Mutating a minibinder against an Orientia tsutsugamushi repeat protein

The starting design is a 63-residue minibinder that lays two helices and their connecting loop against a tetratricopeptide repeat family protein from Orientia tsutsugamushi. Every structure and effect described here is computed, with outcomes judged at the predicted interface rather than measured.

Target sequence: MNELGHHQKAIKNYDIAIKYQPDCALAYHAKGNALKKLEKLLEAIENYDQAIRYRPNYADPYNSKGTALCILEQDQEAIENFDLAIKYKPDFPDAYNNKGAALCKLKQYQEAIENFDLAIKYQPDFVEAYINKGITLNELGRHQEAMESYNLAIKYDPDNVYAYQLANEFAKKIKKSNLSIITD

Starting design: MSKREKLKDAFFKLVRKHENFVLRLDDEGLLTSEVIELAEEILNFMFDVYFFVDRILKKIEKQ

Structure prediction before any mutation:
């Protein structure tokens, strides 16, 4: 069964679980995730909201809703949901990283770095967080720190082509700058 | 109650127990992203087993 058919079958199963146990927060969250994979973002959010309704201190649906809101470019509302995820699970690396990414889209770069650092604190091998931190440091002109962050991403995932590309682009900038100084 | 009705009743009690276990892990700070993903996959697999057994019982009842 292909990836799309797997998600469609899973939704049918979760609907049956919900029919017989209308308060099954696990099934609502699982259905929301399958709907998000099918790019049905508004329906996914509705199901995340039902998971939250039946278990308000369940952190994962808040994080999942936040990611769906980010795809819809509703970054401030996404951050509110990532904050609720962090409230109920304070050592939640995904929620810190996702909040940092949303903050970057709002051009709140220093706060984004603080959140990427918290994601890394709770998961020291979080390759995506190192990449996101590096990109954000480059937006602030902190290029040497960005390179250090990309190198840590490469350390934990040596096959990450994207991290190499980001590091190489910075290396070219440094080389150009140094050459300009020398020739002048 | 028929065998299929007994199976259905037992199955949904198992679904409830699975959810309660996952919620217990969450309460204890053990519900990582990997654990929740696995728990959701397990729920889906439980339906596959249920439907397989139910299909067999349905065929027997028609005979």
């Amino acid at each position: 069964m292909n990836e799309l058919g797997h998600h469609q079958k899973a939704i049918k199963n979760y609907d049956i679980a919900i029919k017989y146990q209308p308060d099954c927060a696990l099934a609502y969250h699982a259905k929301g995730n399958a709907l998000k994979k099918l790019e049905k973002l508004l329906e996914a959010i509705e199901n995340y909201d039902q998971a939250i309704r039946y278990r308000p201190n369940y952190a994962d649906p808040y994080n999942s809703k936040g990611t769906a809101l980010c795809i819809l470019e509703q970054d401030q509302e996404a951050i509110e949901n990532f904050d609720l995820a962090i409230k109920y699970k304070p050592d939640f690396p995904d929620a810190y990283n996702n909040k940092g990414a949303a903050l970057c889209k709002l051009k709140q770069y220093q706060e984004a770095i603080e959140n990427f650092d918290l994601a890394i604190k709770y998961q020291p091998d979080f390759v995506e967080a190192y990449i996101n931190k590096g990109i954000t440091l480059n937006e602030l002109g902190r290029h040497q720190e960005a390179m250090e962050s990309y190198n840590l991403a490469i350390k934990y995932d040596p096959d990450n082509v994207y991290a190499y590309q980001l590091a190489n682009e910075f290396a070219k900038k440094i080389k150009k700058s140094n050459l300009s100084i020398i020739t002048d | 109650m028929s065998k299929r009705e007994k199976l259905k009743d037992a199955f949904f009690k198992l679904v409830r127990k699975h959810e309660n276990f996952v919620l217990r892990l969450d309460d204890e700070g053990l519900l990582t992203s990997e654990v929740i993903e696995l728990a959701e996959e397990i729920l889906n697999f439980m339906f596959d087993v249920y439907f397989f057994v139910d299909r067999i019982l349905k065929k027997i009842e028609k005979q």

The binder's first helix runs from the target's Ile16 and Tyr20 past Leu26 to Arg55, and its loop reaches target Lys89. Its second helix passes target Asp94, His29 and Tyr14 on the way to Lys9. Each step mutates the parent sequence, meaning the best design so far.

1. What happens on changing the binder's phenylalanine 51 to aspartate, in the second helix? Predicted affinity falls. Phe51 only brushes the target's Asn13 and Ile16, and Asp51 keeps no steady contact. Even a lightly engaged ring probably suits the nonpolar Ile16 better than a charge does.

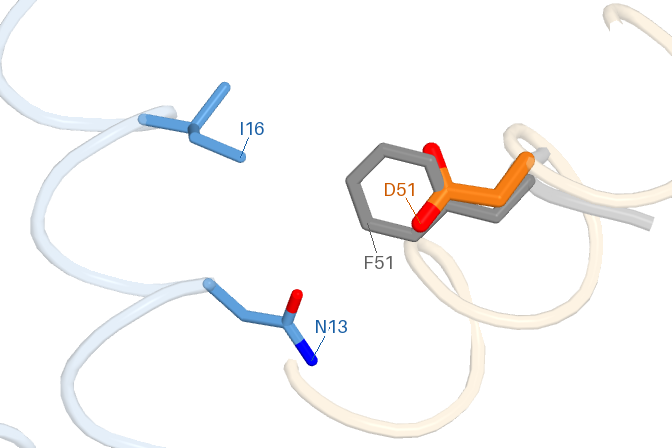
Phenylalanine 51 to aspartate near target Asn13 and Ile16, with the old side chain gray, the new one orange and target residues blue. These views use one predicted model apiece and draw its polar contacts as dashes; the text goes by what most predictions agree on, which may be fewer bonds.

2. How does the second-helix mutation leucine 43 to isoleucine fare? Predicted affinity is essentially unchanged, and the parent sequence stays. Leu43 rests against target Tyr14 and Ala27. Ile43 keeps Tyr14 and trades Ala27 for Leu26, while binder Asn44 gains a hydrogen bond to Tyr14. This patch appears to accept either shape of aliphatic side chain.

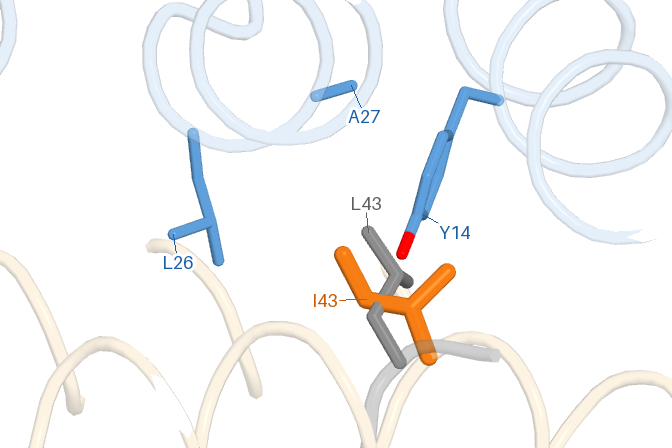
Leucine 43 to isoleucine, with target Tyr14, Leu26 and Ala27.

3. What about the next position, asparagine 44 to lysine? This is predicted to weaken binding greatly. Asn44 fits against target Ala10 and Tyr14 and hydrogen-bonds to Asn13, whereas the lysine variant cannot be placed reliably. A long, positive side chain may fit poorly in a site occupied by a compact amide.

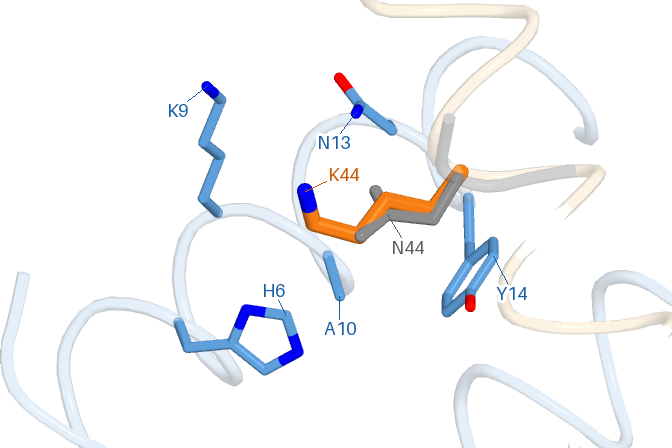
Asparagine 44 to lysine, with target Lys9, Ala10, Asn13 and Tyr14.

4. In the first helix, what comes of phenylalanine 12 to alanine? The calculation strongly disfavors it. Phe12 covers target Ile16 and Tyr20, and with alanine the binder's position becomes uncertain. A methyl group presumably cannot replace the broad nonpolar surface of the ring.

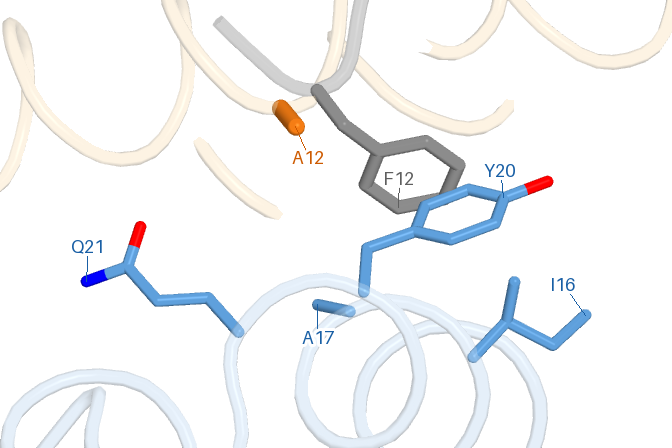
Phenylalanine 12 to alanine, with target Ile16 and Tyr20.

5. What is the effect of glutamate 40 to valine, in the second helix? Predicted affinity drops sharply. Glu40 hydrogen-bonds to target His29 and Asn33, makes a backbone hydrogen bond with Tyr14 and lies against Ala30. No dependable complex emerges with valine, whose branched, nonpolar side chain may be ill suited to these partly polar surroundings.

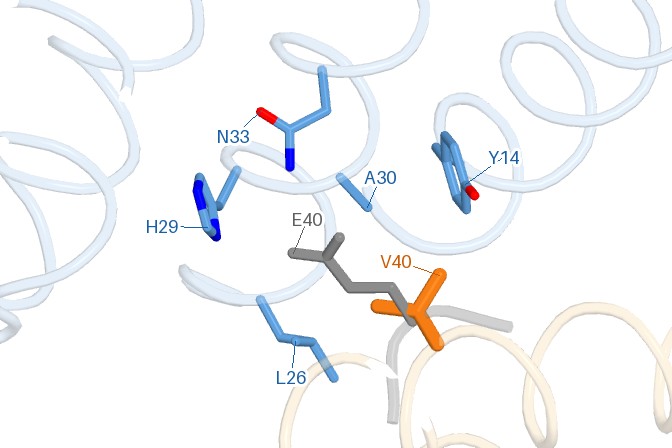
Glutamate 40 to valine, with target Tyr14, His29, Ala30 and Asn33.

6. And glutamate 40 to lysine? This variant is predicted to bind much worse. The modelled arrangement is too uncertain to say what replaces glutamate's contacts. Lysine is polar, but its length or positive charge could be awkward beside target His29 and Asn33.

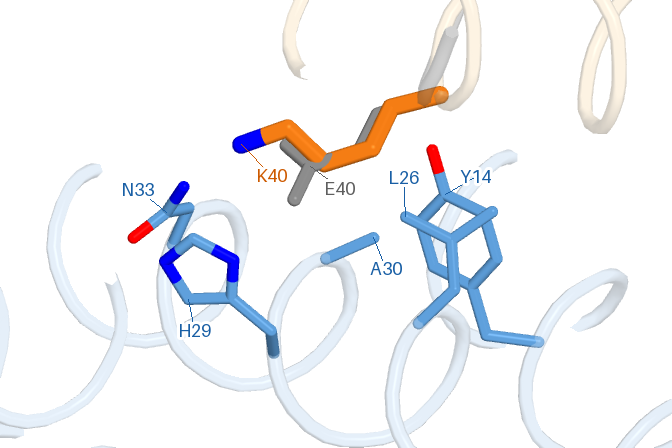
Glutamate 40 to lysine, with target Tyr14, His29, Ala30 and Asn33.

7. Further along the second helix, how does phenylalanine 47 to tyrosine compare? Predicted affinity decreases. Both rings sit against target Asn13, Ile16 and Ala17. Elsewhere, binder Glu40 settles against target His29, Glu41 hydrogen-bonds to target His6 and Asn44 gains a backbone hydrogen bond with target Asn13, but binder Phe12 loses Ile16. The added hydroxyl may shift the fit enough for that loss to outweigh the gains.

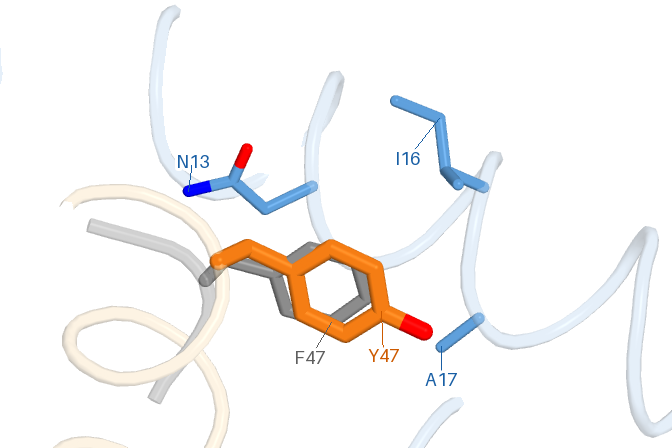
Phenylalanine 47 to tyrosine, with target Asn13, Ile16 and Ala17.

8. What does leucine 31 to glutamate do in the loop? It is predicted to weaken binding severely. Leu31 makes a backbone hydrogen bond with target Lys89, and the glutamate variant has no well-defined placement. Glutamate could in principle keep that bond, so the contact does not explain the result. Leucine may support the loop's shape, or the new charge may be repelled by target Asp60.

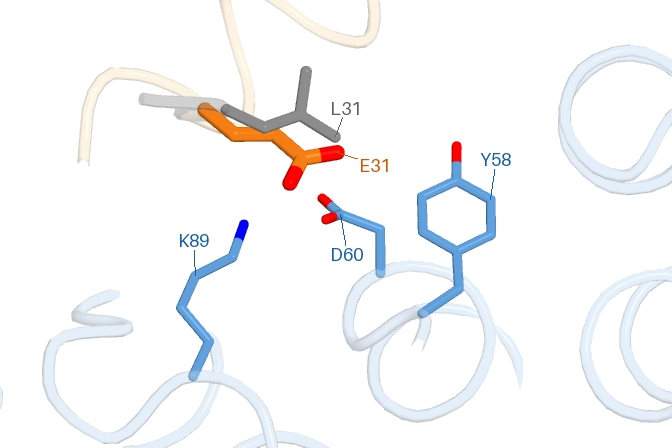
Leucine 31 to glutamate, with target Tyr58, Asp60 and Lys89.

9. Back in the second helix, what follows from asparagine 44 to valine? Predicted affinity falls steeply, and the binder's placement is doubtful. Valine is close to asparagine in size, but its side chain cannot hydrogen-bond to target Asn13. Together with lysine, this suggests that the site beside target Ala10 and Tyr14 needs both compactness and polarity.

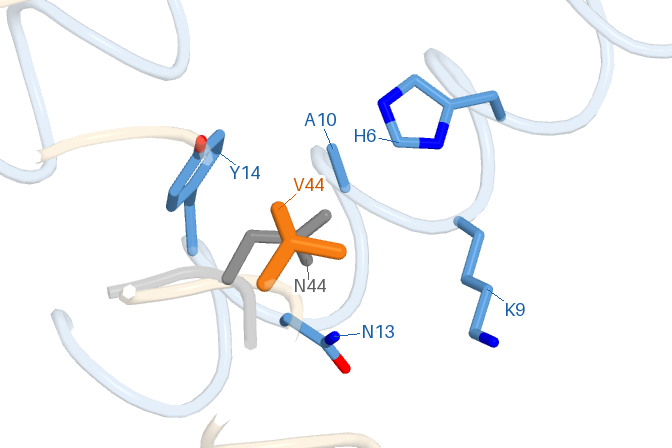
Asparagine 44 to valine, with target Ala10, Asn13 and Tyr14.

10. How does the first helix respond to histidine 18 to asparagine? The design is predicted to bind far worse. Both residues merely graze target Leu26, and binder Ile36 gains contact with target Asp60. These contacts do not account for so large a decline.

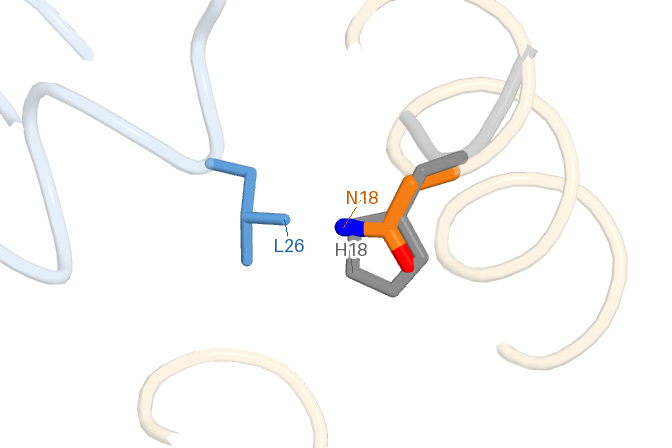
Histidine 18 to asparagine, with target Leu26.

11. What results from arginine 16 to glutamine, in the same helix? The mutation is disfavored by the calculation. Arg16 lies against target Gln21, which the shorter Gln16 scarcely reaches, and binder Leu43 loses target Ala27. Arginine's reach probably helps, as may its positive charge near target Asp23.

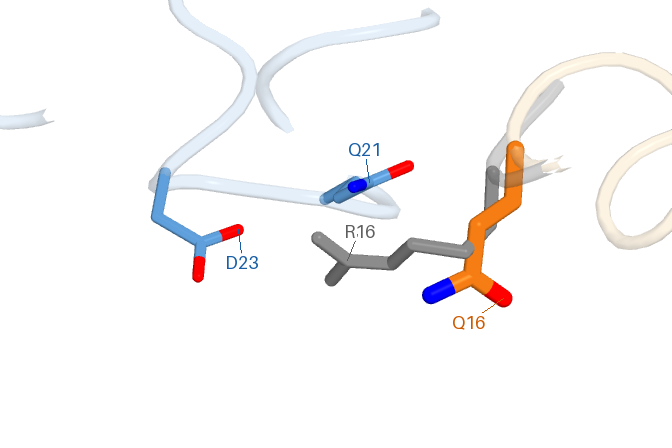
Arginine 16 to glutamine, with target Gln21 and Asp23.

12. Next door, what about valine 15 to threonine? Predicted affinity goes down. Either residue makes only glancing contact with target Gln21, and binder Asp26 gains some packing against target Arg55. The contacts offer no clear cause, though exchanging a methyl for a hydroxyl could affect the binder's own packing.

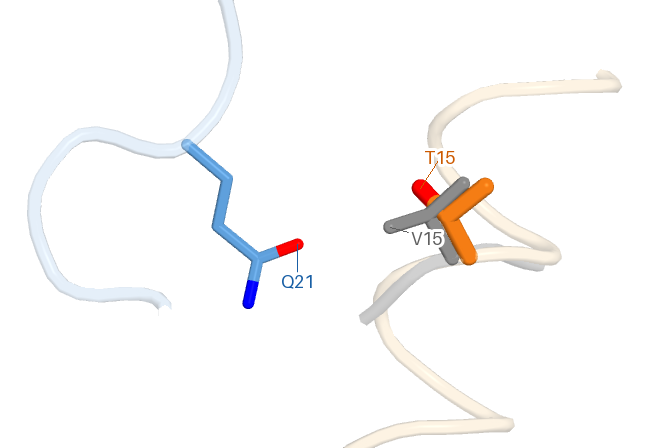
Valine 15 to threonine, with target Gln21.

13. What happens with phenylalanine 47 to asparagine, in the second helix? Predicted affinity decreases markedly. Phe47 spans target Asn13, Ile16 and Ala17, while the asparagine variant yields no trustworthy arrangement. A small polar amide likely leaves this largely nonpolar patch poorly covered.

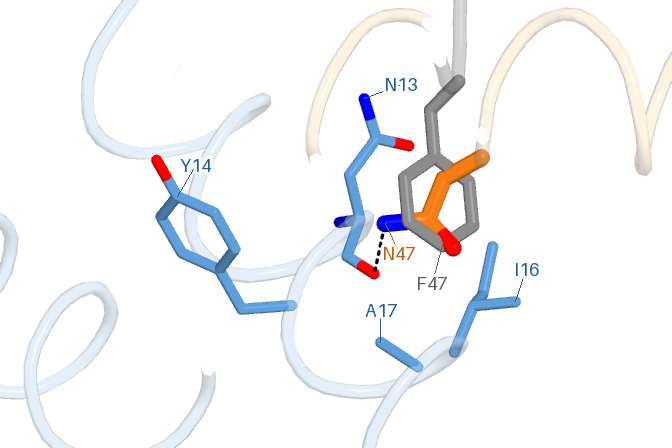
Phenylalanine 47 to asparagine, with target Asn13, Ile16 and Ala17.

14. In the same helix, how does glutamate 40 to asparagine fare? Predicted affinity rises, and this variant becomes the parent sequence. Asn40 gives up glutamate's hydrogen bonds and only skims target Tyr14 and Ala30. Binder Glu19 and Leu23 now meet target Leu26, and binder Ile36 meets Asp60, although Leu43 loses Ala27. Glutamate's bonds are therefore dispensable in the model. A short, neutral, polar residue may let the binder settle more snugly elsewhere, in a way that branched valine and long, charged lysine do not.

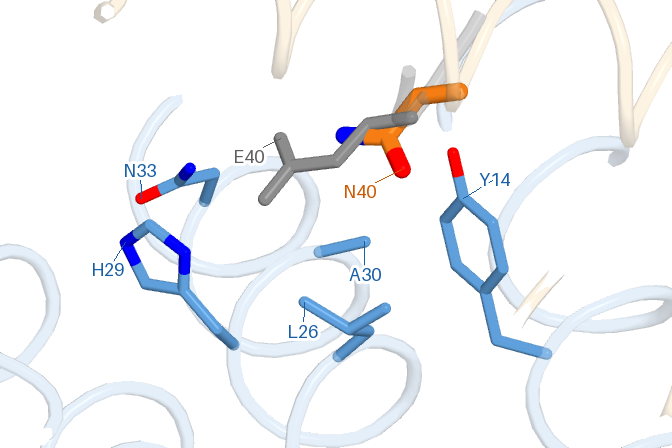
Glutamate 40 to asparagine, with target Tyr14, His29, Ala30 and Asn33.

15. With Asn40 carried forward, what is the effect of phenylalanine 47 to leucine? It is predicted to weaken binding drastically. In this parent sequence Phe47 contacts target Asn13 and Ile16, and with leucine the complex cannot be modelled with any assurance. Nonpolar character alone seems insufficient. Since tyrosine costs less than asparagine or leucine, the flat ring probably matters, preferably without a hydroxyl.

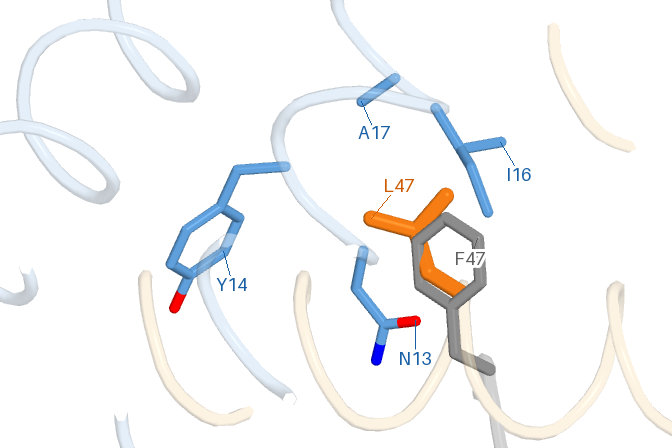
Phenylalanine 47 to leucine, with target Asn13, Ile16 and Ala17.

16. What comes of leucine 23 to phenylalanine, in the first helix? The mutation is predicted to strengthen binding and is kept. Leu23 touches target Leu26 and Arg55, and Phe23 extends this to Ala25 and Tyr58. Binder Arg16 gains a salt bridge with target Asp23, Glu19 hydrogen-bonds to the backbone of target Leu26, and Phe51 closes onto target Ile16. Binder Asp26 loses its salt bridge with Arg55. The larger ring plausibly fills this site more completely, which together with the other gains outweighs that loss.

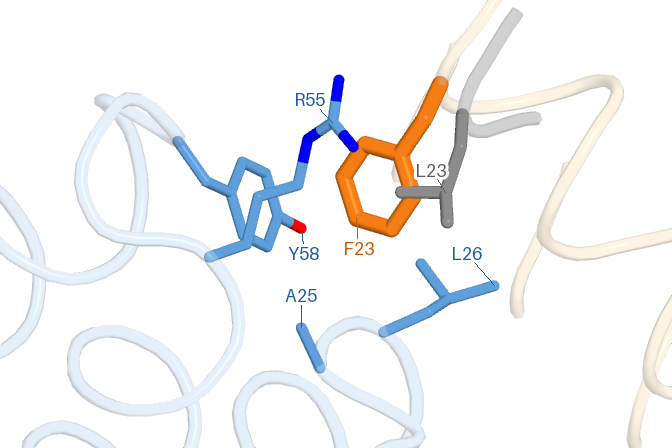
Leucine 23 to phenylalanine, with target Ala25, Leu26, Arg55 and Tyr58.

The best design overall carries glutamate 40 to asparagine and leucine 23 to phenylalanine. It is predicted to bind far better than the starting design, and its interface is modelled with confidence.

Final design: MSKREKLKDAFFKLVRKHENFVFRLDDEGLLTSEVIELANEILNFMFDVYFFVDRILKKIEKQ

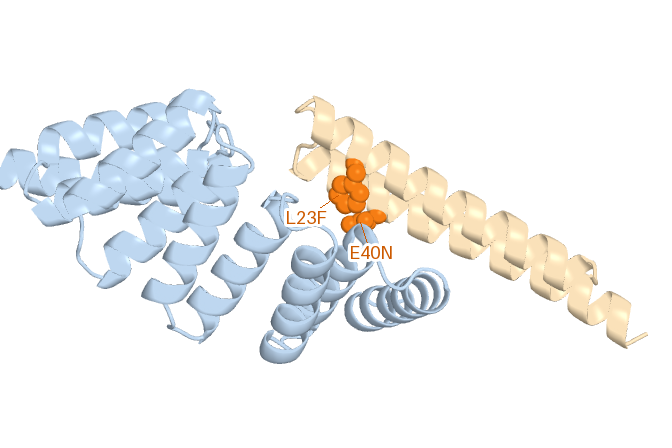
The final complex, with the target pale blue, the binder pale orange and the side chains that differ from the start as orange spheres.

For this target, the predictions favor phenylalanines at binder positions 12, 47 and 51, gathered around target Ile16, and another at 23, between target Ala25, Leu26, Arg55 and Tyr58. Near target Tyr14 they favor compact, neutral amides at binder positions 40 and 44, with either leucine or isoleucine at 43. They also favor keeping the binder's Arg16 beside target Gln21 and Asp23, and its Leu31 in the loop. Salt bridges from binder Asp27 to target Arg55 and from binder Asp48 to target Lys9 persist, as do Glu19's hold on the target backbone and Ser33's hydrogen bond to target Asp94, though no step tests them.

The calculations advise against removing the binder's rings at 12, 47 or 51, adding a hydroxyl at 47, placing valine or lysine at 40 or 44, and introducing a negative charge at 31. They also favor retaining the binder's Val15 and His18, whose replacement lowers predicted affinity even though they make little contact with the target.